# Reshaping an antibody around a target tyrosine

A tyrosine on one of the target's helices lies where the starting antibody's heavy and light chains meet, touched by both. The target is a DUF4854 domain-containing protein from an unclassified Roseburia, possibly a single domain of it, and the binder is an antibody Fv. Every complex here is a model, and every binding outcome is predicted from those models rather than measured.

Target sequence: MEILSEKDTLIYKYTFDEQVITDDVDGDKVKASLEKSLAQQDATMQNVANSLTSYIDQDPIKVRVEYVDADGTTLCKKEYTSGN

Starting design: VH: QVQLVQSGAEVKKPGSSVKVSCKASGGTFSNFVISWVRQAPGQGLEWMGWIAVRKGKTNYAQKFQGRVIITADESSNTAYMELNSLKSEDTAVYYCAKVRNEYVGDLPLPITGAFDIWGQGTMVTVSS VL: DIVLTQTPLSLPVSLGDQASISCRSSQSNLLLRLILQKHWYLQKPGQSPKLLIYKASNRASGVPDRFSGSGSGTDFTLKISRVEAEDLGVYFCSQSLLLLLTTFGAGTKLELK

Predicted structure:
């Protein structure tokens, strides 16, 4: 898991070590499964975004989660903005 | 070099309150996040909550929500933890600790949540 | 709630031994397993805890290179390549998420046989 910053956004980026989407795998189903798993933590990630305003002056600040396949293809991402 | 020095040991009766102080020296206190951790005799560590000093924002562990109040006074470089409605189970050593900042790009953030500097501890004994 | 299970709870050693301490998180969600930060603390007898390892494998300032940390999924491990007398005490694993939560393991007492 990499933690990066861009402008007003803190990014949690996970790149899989091996391809999750292969010729024998339904890519849309994999993406939907990752999106569902990510959505289970919406409240948690919203709290992460809100808590960042306790440490830094940026307001609003954003937190983005990105899942990336081994070849660099974005599988899914979701963004949370402080104050929501 | 950052140091945290806590107030002395206290003996309290059940139902009373205690307020432990944690004075910082070195660094810039307003940029600190101060966490409080307790340890009952012969037991492990239990996180209680934290304060981000500059903005006065707090977060409390669910177990202590409603009983703990964490504050900071920038004029004295001192953080405080108050625990109310004391019970014998609250007998413990209470530690303050500074949260380590890590760089994310150019931003020094408490992103890891590691406690890199600890106070010496304050023994609080709750007995009749 | 996240539960950290440390094993063993007591680890008797001779000086010069290798030592290995394991910590397992109860967290099953993929995102939380990836973003929860993993740490190790040492509490020597009569002293405050001290940060030993942060972010699973980074040694804190002044920590000798005989200490190493590694993580794999829900499991993370502290190893001491050659135990010295100054290493005796209680080791605590920890997980935290941007100070929204912090959890400690029950501790492992490293002690002489």

Numbering runs sequentially along each chain. The tyrosine is target Tyr55. Initially, the heavy chain covers target residues 53 to 57 and the strand containing Ile3 and Ser5, while leucine-rich light-chain loops lie against the helical stretch from target Leu38 to Leu52. Each trial is compared with the current lead, the best design so far.

## 1. What happens when heavy Leu107 goes to Arg and light Leu98 to Asn?

Heavy Leu107, in CDR-H3, only grazes target Ser5, while light Leu98, in CDR-L3, rests against target Val48 and Leu52. Predicted affinity is higher, and both changes enter the current lead.

The arginine brushes a wider area, including target Lys7, Ile56 and Gln58. The asparagine keeps the Val48 contact and hydrogen-bonds to target Tyr12. An amide beside a tyrosine hydroxyl is a plausible source of the gain, but neither change is tested alone.

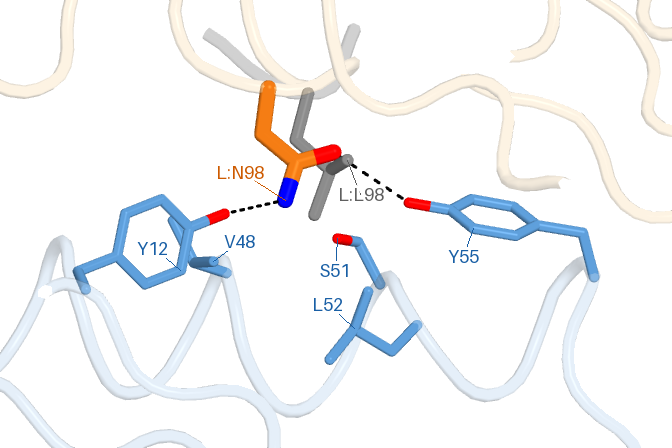
Light Leu98 to Asn near target Tyr12, Val48 and Leu52, with the old side chain gray, the new one orange and target residues blue. Throughout, dashed lines are the polar contacts of just the one model drawn; only those that persist from model to model count as bonds in the text.

## 2. How does light Leu36 to Tyr fare?

This CDR-L1 leucine has no lasting contact with the target. The change gives higher predicted affinity and is carried forward.

The tyrosine makes no lasting contact either, but its neighbors shift. Light Asn29 trades a hydrogen bond with target Gln40 for one with Ser37, and light Leu31 gains contact with target Leu34 and a backbone hydrogen bond to Tyr67. The ring may act indirectly, by reshaping the loop.

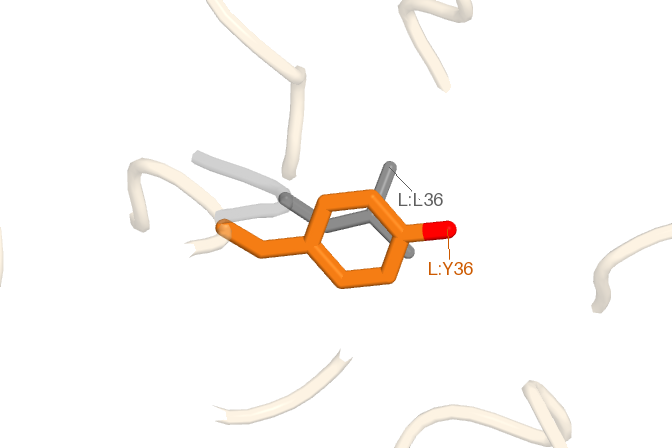
Light Leu36 to Tyr, with no target residue close enough to draw.

## 3. What comes of heavy Arg107 to His with heavy Ile111 to Leu?

Arg107 skims target Ile56, and Ile111 sits against target Ile3 and Tyr55. With both replaced, predicted affinity is lower, so the current lead stays.

The histidine loses steady contact, while the leucine keeps both partners and adds target Leu10. Arginine's reach or isoleucine's branching may matter, but the contacts do not settle which.

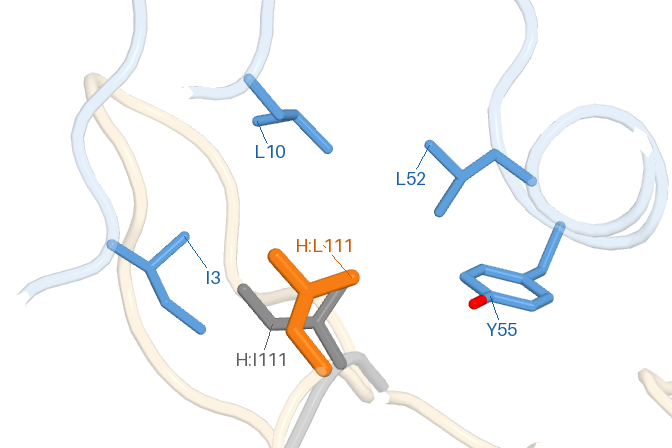
Heavy Ile111 to Leu beside target Ile3, Leu10 and Tyr55.

## 4. What about heavy Arg107 to His with heavy Pro110 to Met?

Arg107 has its faint contact with target Ile56, and Pro110 lies against target Tyr55. The pair lowers predicted affinity and is set aside.

The histidine just reaches target Ser5, and the methionine has no steady partner. Light Asn29 also loses its hydrogen bonds to target Ser37. Proline's compact ring suits an aromatic neighbor, so its removal may contribute, though the histidine could share the cost.

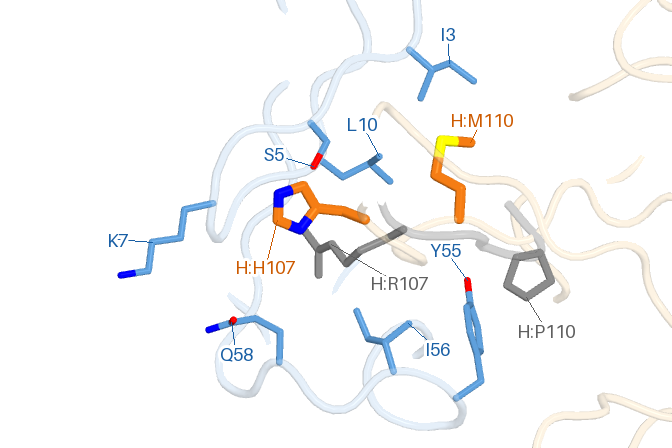
Heavy Arg107 to His and Pro110 to Met near target Ser5, Tyr55 and Ile56.

## 5. What does heavy Pro110 to Leu do alone?

The proline touching target Tyr55 is now the only residue replaced. Predicted affinity is again lower, and Pro110 stays.

Leucine fails to keep the Tyr55 contact, and light Leu31 slips away from target Leu34 and Tyr67. Hydrophobicity alone seems insufficient here. Proline restricts the backbone and probably holds CDR-H3 in a shape that meets the tyrosine.

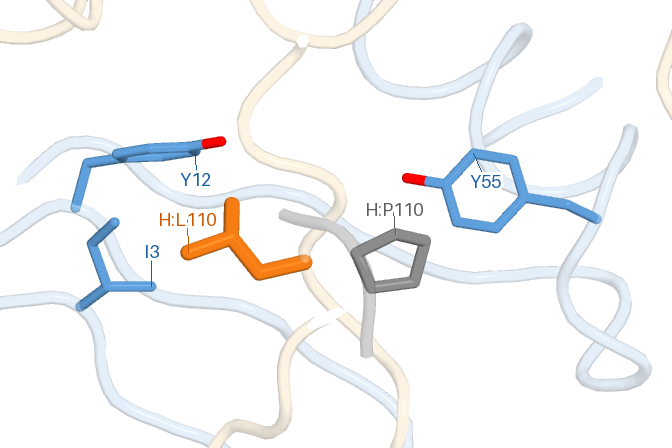
Heavy Pro110 to Leu near target Ile3, Tyr12 and Tyr55.

## 6. What follows from heavy Ala52 to Val?

This small CDR-H2 residue touches target Ser54. Predicted affinity is about the same, and the current lead keeps alanine.

Valine retains Ser54 and also reaches target Tyr55. There appears to be room for a slightly larger nonpolar group, but little reward for filling it.

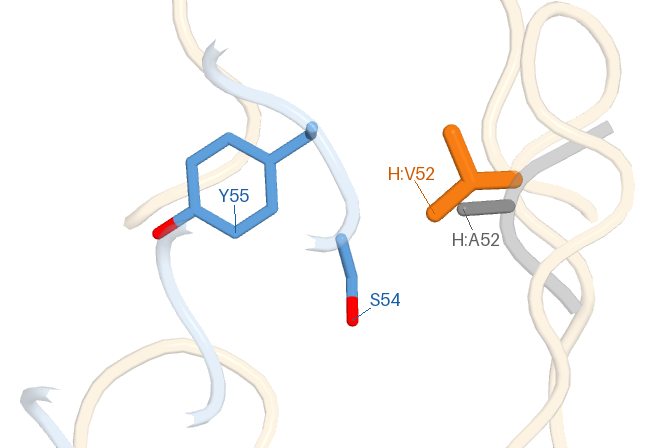
Heavy Ala52 to Val beside target Ser54 and Tyr55.

## 7. How does the design respond to heavy Arg54 to Asn?

Arg54, in CDR-H2, forms a salt bridge with target Asp57. Predicted affinity hardly moves, and the change is not kept.

The shorter, neutral asparagine has no persistent target contact. The bridge thus seems dispensable, perhaps because neighboring heavy Lys55 also pairs with Asp57 in the current lead.

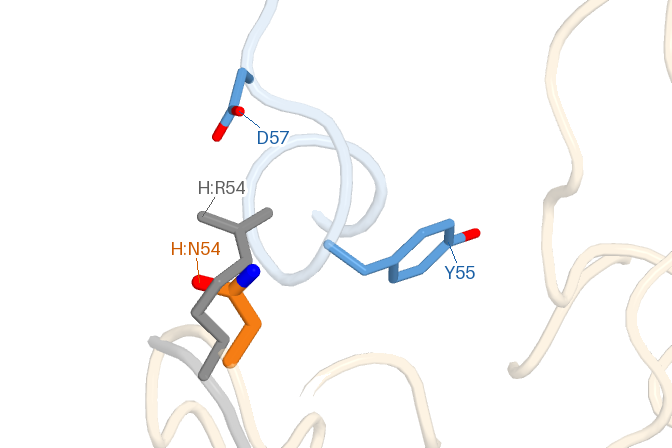
Heavy Arg54 to Asn near target Tyr55 and Asp57.

## 8. What happens with light Leu31 to Tyr and light Ile35 to Lys?

Light Leu31 nestles against target Leu34, Leu38 and Tyr67, and its backbone hydrogen-bonds to Tyr67. Light Ile35 touches target Met45 and Tyr67. Predicted affinity is far lower, and both changes are dropped.

The modeled placement is too uncertain to assign new contacts. A bulky ring and a positive charge could each disturb this largely hydrophobic patch, and their effects cannot be separated.

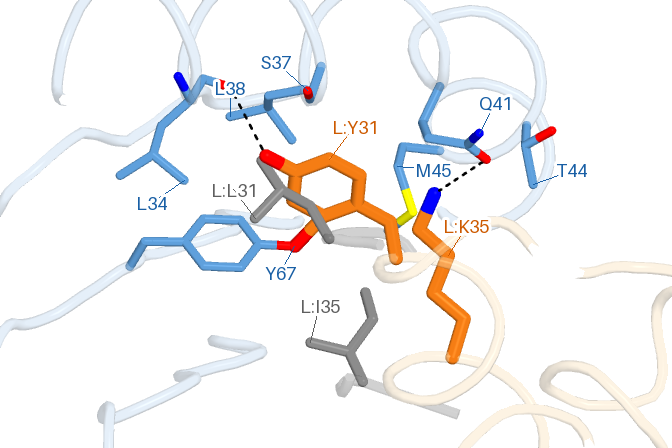
Light Leu31 to Tyr and Ile35 to Lys near target Leu34, Leu38, Met45 and Tyr67.

## 9. Where does heavy Lys55 to Arg lead?

Heavy Lys55 hydrogen-bonds to the backbone of target Thr53 and Ile56, touches Ser54 and forms a salt bridge with Asp57. The swap leaves predicted affinity essentially level, so lysine remains.

Arginine reproduces all these contacts. Either long, positive side chain appears able to serve the backbone carbonyls and the acid at this helix end.

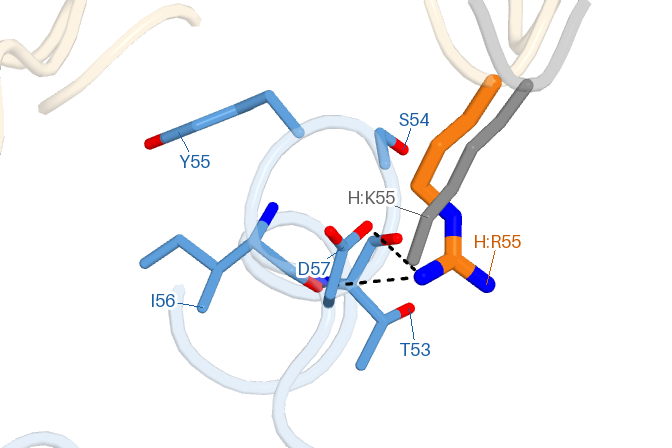
Heavy Lys55 to Arg beside target Thr53, Ser54, Ile56 and Asp57.

## 10. What results from light Asn98 to Val with light Leu101 to Ser?

In the current lead, Asn98 hydrogen-bonds to target Tyr12 and Tyr55 and touches Val48. Leu101 only brushes target Thr44. Predicted affinity comes out lower, and neither change is adopted.

Valine makes only glancing contacts, and serine has no steady ones. Heavy Ile111 and light Leu99 also lose touch with target Tyr55, although other heavy residues reach it. Losing the amide between the tyrosines is a likely cost, consistent with trial 1, but the serine may contribute.

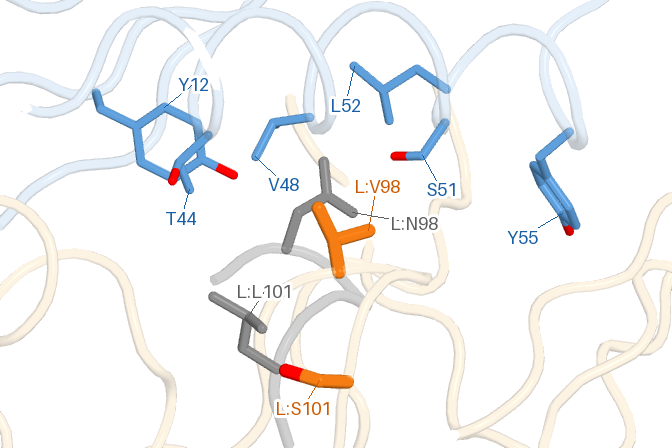
Light Asn98 to Val and Leu101 to Ser near target Tyr12, Thr44, Val48 and Tyr55.

## 11. What is the effect of light Gln37 to Ile?

Light Gln37 lies at the fringe of target Met1, Ile3 and Tyr12. Little changes in predicted affinity, and glutamine is retained.

Isoleucine grazes the same residues, probably too loosely for its hydrophobicity to help. Light Asn98 loses its bond to target Tyr12, which suggests that this bond is not essential by itself.

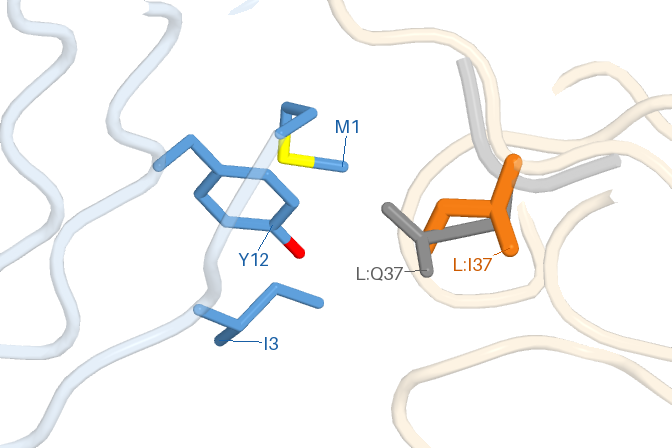
Light Gln37 to Ile near target Met1, Ile3 and Tyr12.

## 12. How does light Leu100 to Val turn out?

This CDR-L3 leucine lies along target Asn47, Val48 and Ser51. Predicted affinity stays about even, leaving the current lead in place.

The shorter valine keeps only Val48, while light Leu97 picks up target Tyr12 and Met45. Either those gains compensate, or the contacts with the polar residues add little.

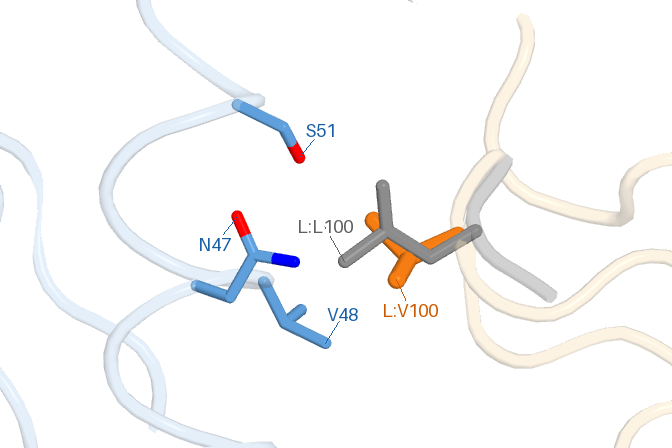
Light Leu100 to Val beside target Asn47, Val48 and Ser51.

## 13. What do heavy Pro110 to Lys and light Leu31 to Tyr do together?

Heavy Pro110 meets target Tyr55, and light Leu31 sits among target Leu34, Leu38 and Tyr67. The result is far lower predicted affinity, and the pair is discarded.

Lysine, like the other proline replacements, makes no steady contact. The new tyrosine touches target Leu38, Val65 and Tyr67, but lacks the Leu34 contact and the backbone hydrogen bond. Its presence in trial 8 as well suggests a poor fit, though it is never tested alone.

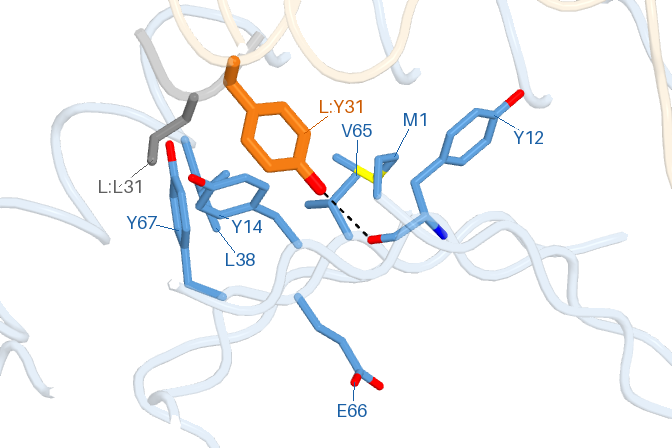
Light Leu31 to Tyr near target Leu38, Val65 and Tyr67.

## 14. What comes of heavy Val104 to His?

Val104, in CDR-H3, contacts target Ser5 and Leu10. Predicted affinity is comparable, and valine stays.

Histidine touches target Leu4 and Ser5 and hydrogen-bonds to Ser5, but gives up Leu10, which heavy Ile111 now reaches. A polar contact seems to replace a nonpolar one at roughly equal value.

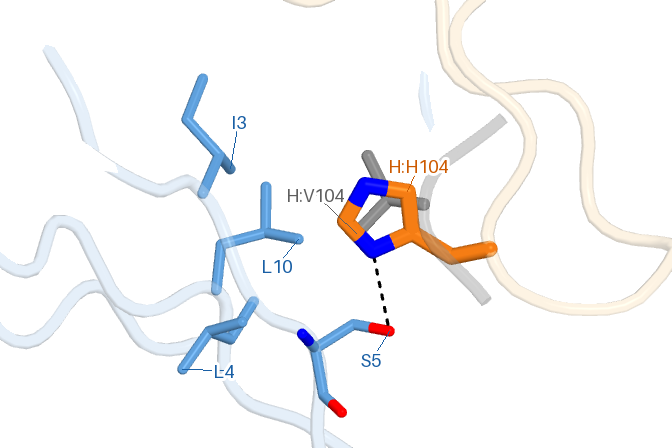
Heavy Val104 to His beside target Leu4, Ser5 and Leu10.

## 15. How does heavy Arg54 to His compare?

The arginine again starts from its salt bridge with target Asp57. No clear difference in predicted affinity emerges, so the current lead holds.

Histidine hydrogen-bonds to Asp57 instead. As with asparagine, a full positive charge appears unnecessary here.

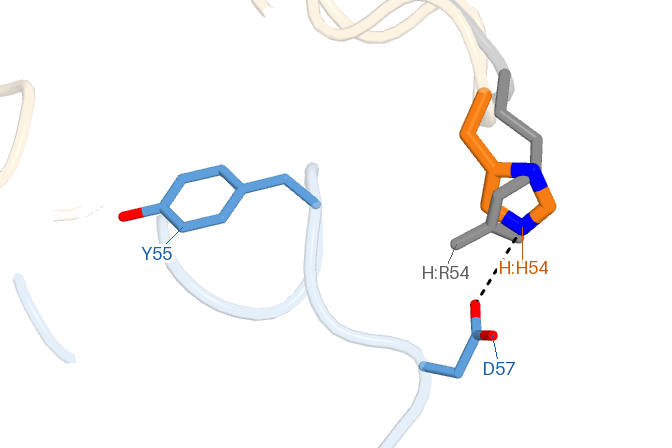
Heavy Arg54 to His near target Tyr55 and Asp57.

## 16. And heavy Arg54 to Lys?

This change puts a different positive group opposite arginine's partner, target Asp57. Predicted affinity is much the same, and arginine is kept.

Lysine preserves the salt bridge. Since keeping, replacing or removing that bridge gives similar results, this position probably contributes little.

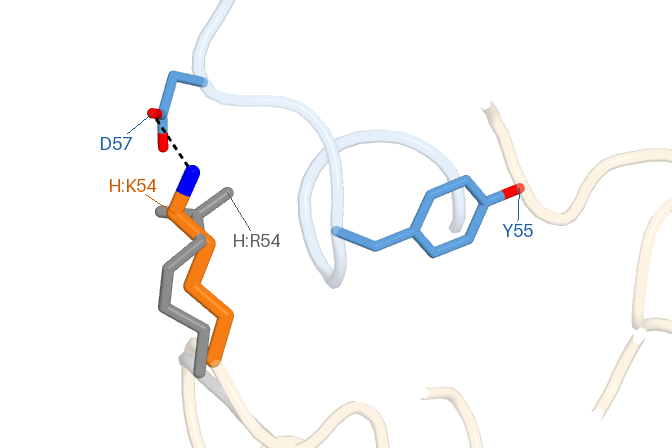
Heavy Arg54 to Lys near target Tyr55 and Asp57.

## Which design comes out best?

The best design is the one from trial 2, carrying heavy Leu107 to Arg, light Leu98 to Asn and light Leu36 to Tyr. Its predicted affinity is far higher than that of the start, and its modeled interface is moderately confident.

Final design: VH: QVQLVQSGAEVKKPGSSVKVSCKASGGTFSNFVISWVRQAPGQGLEWMGWIAVRKGKTNYAQKFQGRVIITADESSNTAYMELNSLKSEDTAVYYCAKVRNEYVGDRPLPITGAFDIWGQGTMVTVSS VL: DIVLTQTPLSLPVSLGDQASISCRSSQSNLLLRLIYQKHWYLQKPGQSPKLLIYKASNRASGVPDRFSGSGSGTDFTLKISRVEAEDLGVYFCSQSLNLLLTTFGAGTKLELK

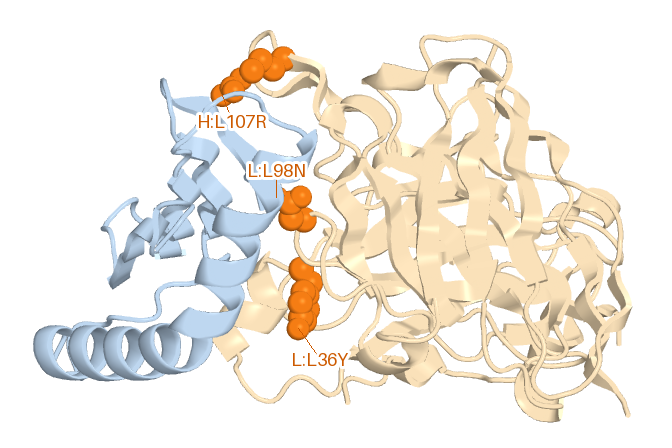
The whole final complex, with the target pale blue, the binder pale orange and side chains that differ from the start as orange spheres.

## What does this target want from a binder?

Around target Tyr55, the predictions favor proline at heavy 110, with nonpolar support from heavy Ile111 and light Leu99. They favor designs with an amide at light 98, within reach of target Tyr12 and Tyr55, and arginine at heavy 107, although neither effect is isolated.

Against target Leu34, Leu38, Met45 and Tyr67, they favor aliphatic side chains at light 31 and 35. Tyrosine is preferred to leucine at light 36, apparently for its effect on the loop. At heavy 55, lysine and arginine serve the helix end equally well. Heavy 52, 54 and 104 and light 37 and 100 tolerate the replacements tried, without predicted gain.

The predictions argue against replacing heavy Pro110 and, from paired changes only, against histidine at heavy 107 or valine at light 98. The largest predicted losses come in designs with tyrosine at light 31, combined with lysine at either light 35 or heavy 110.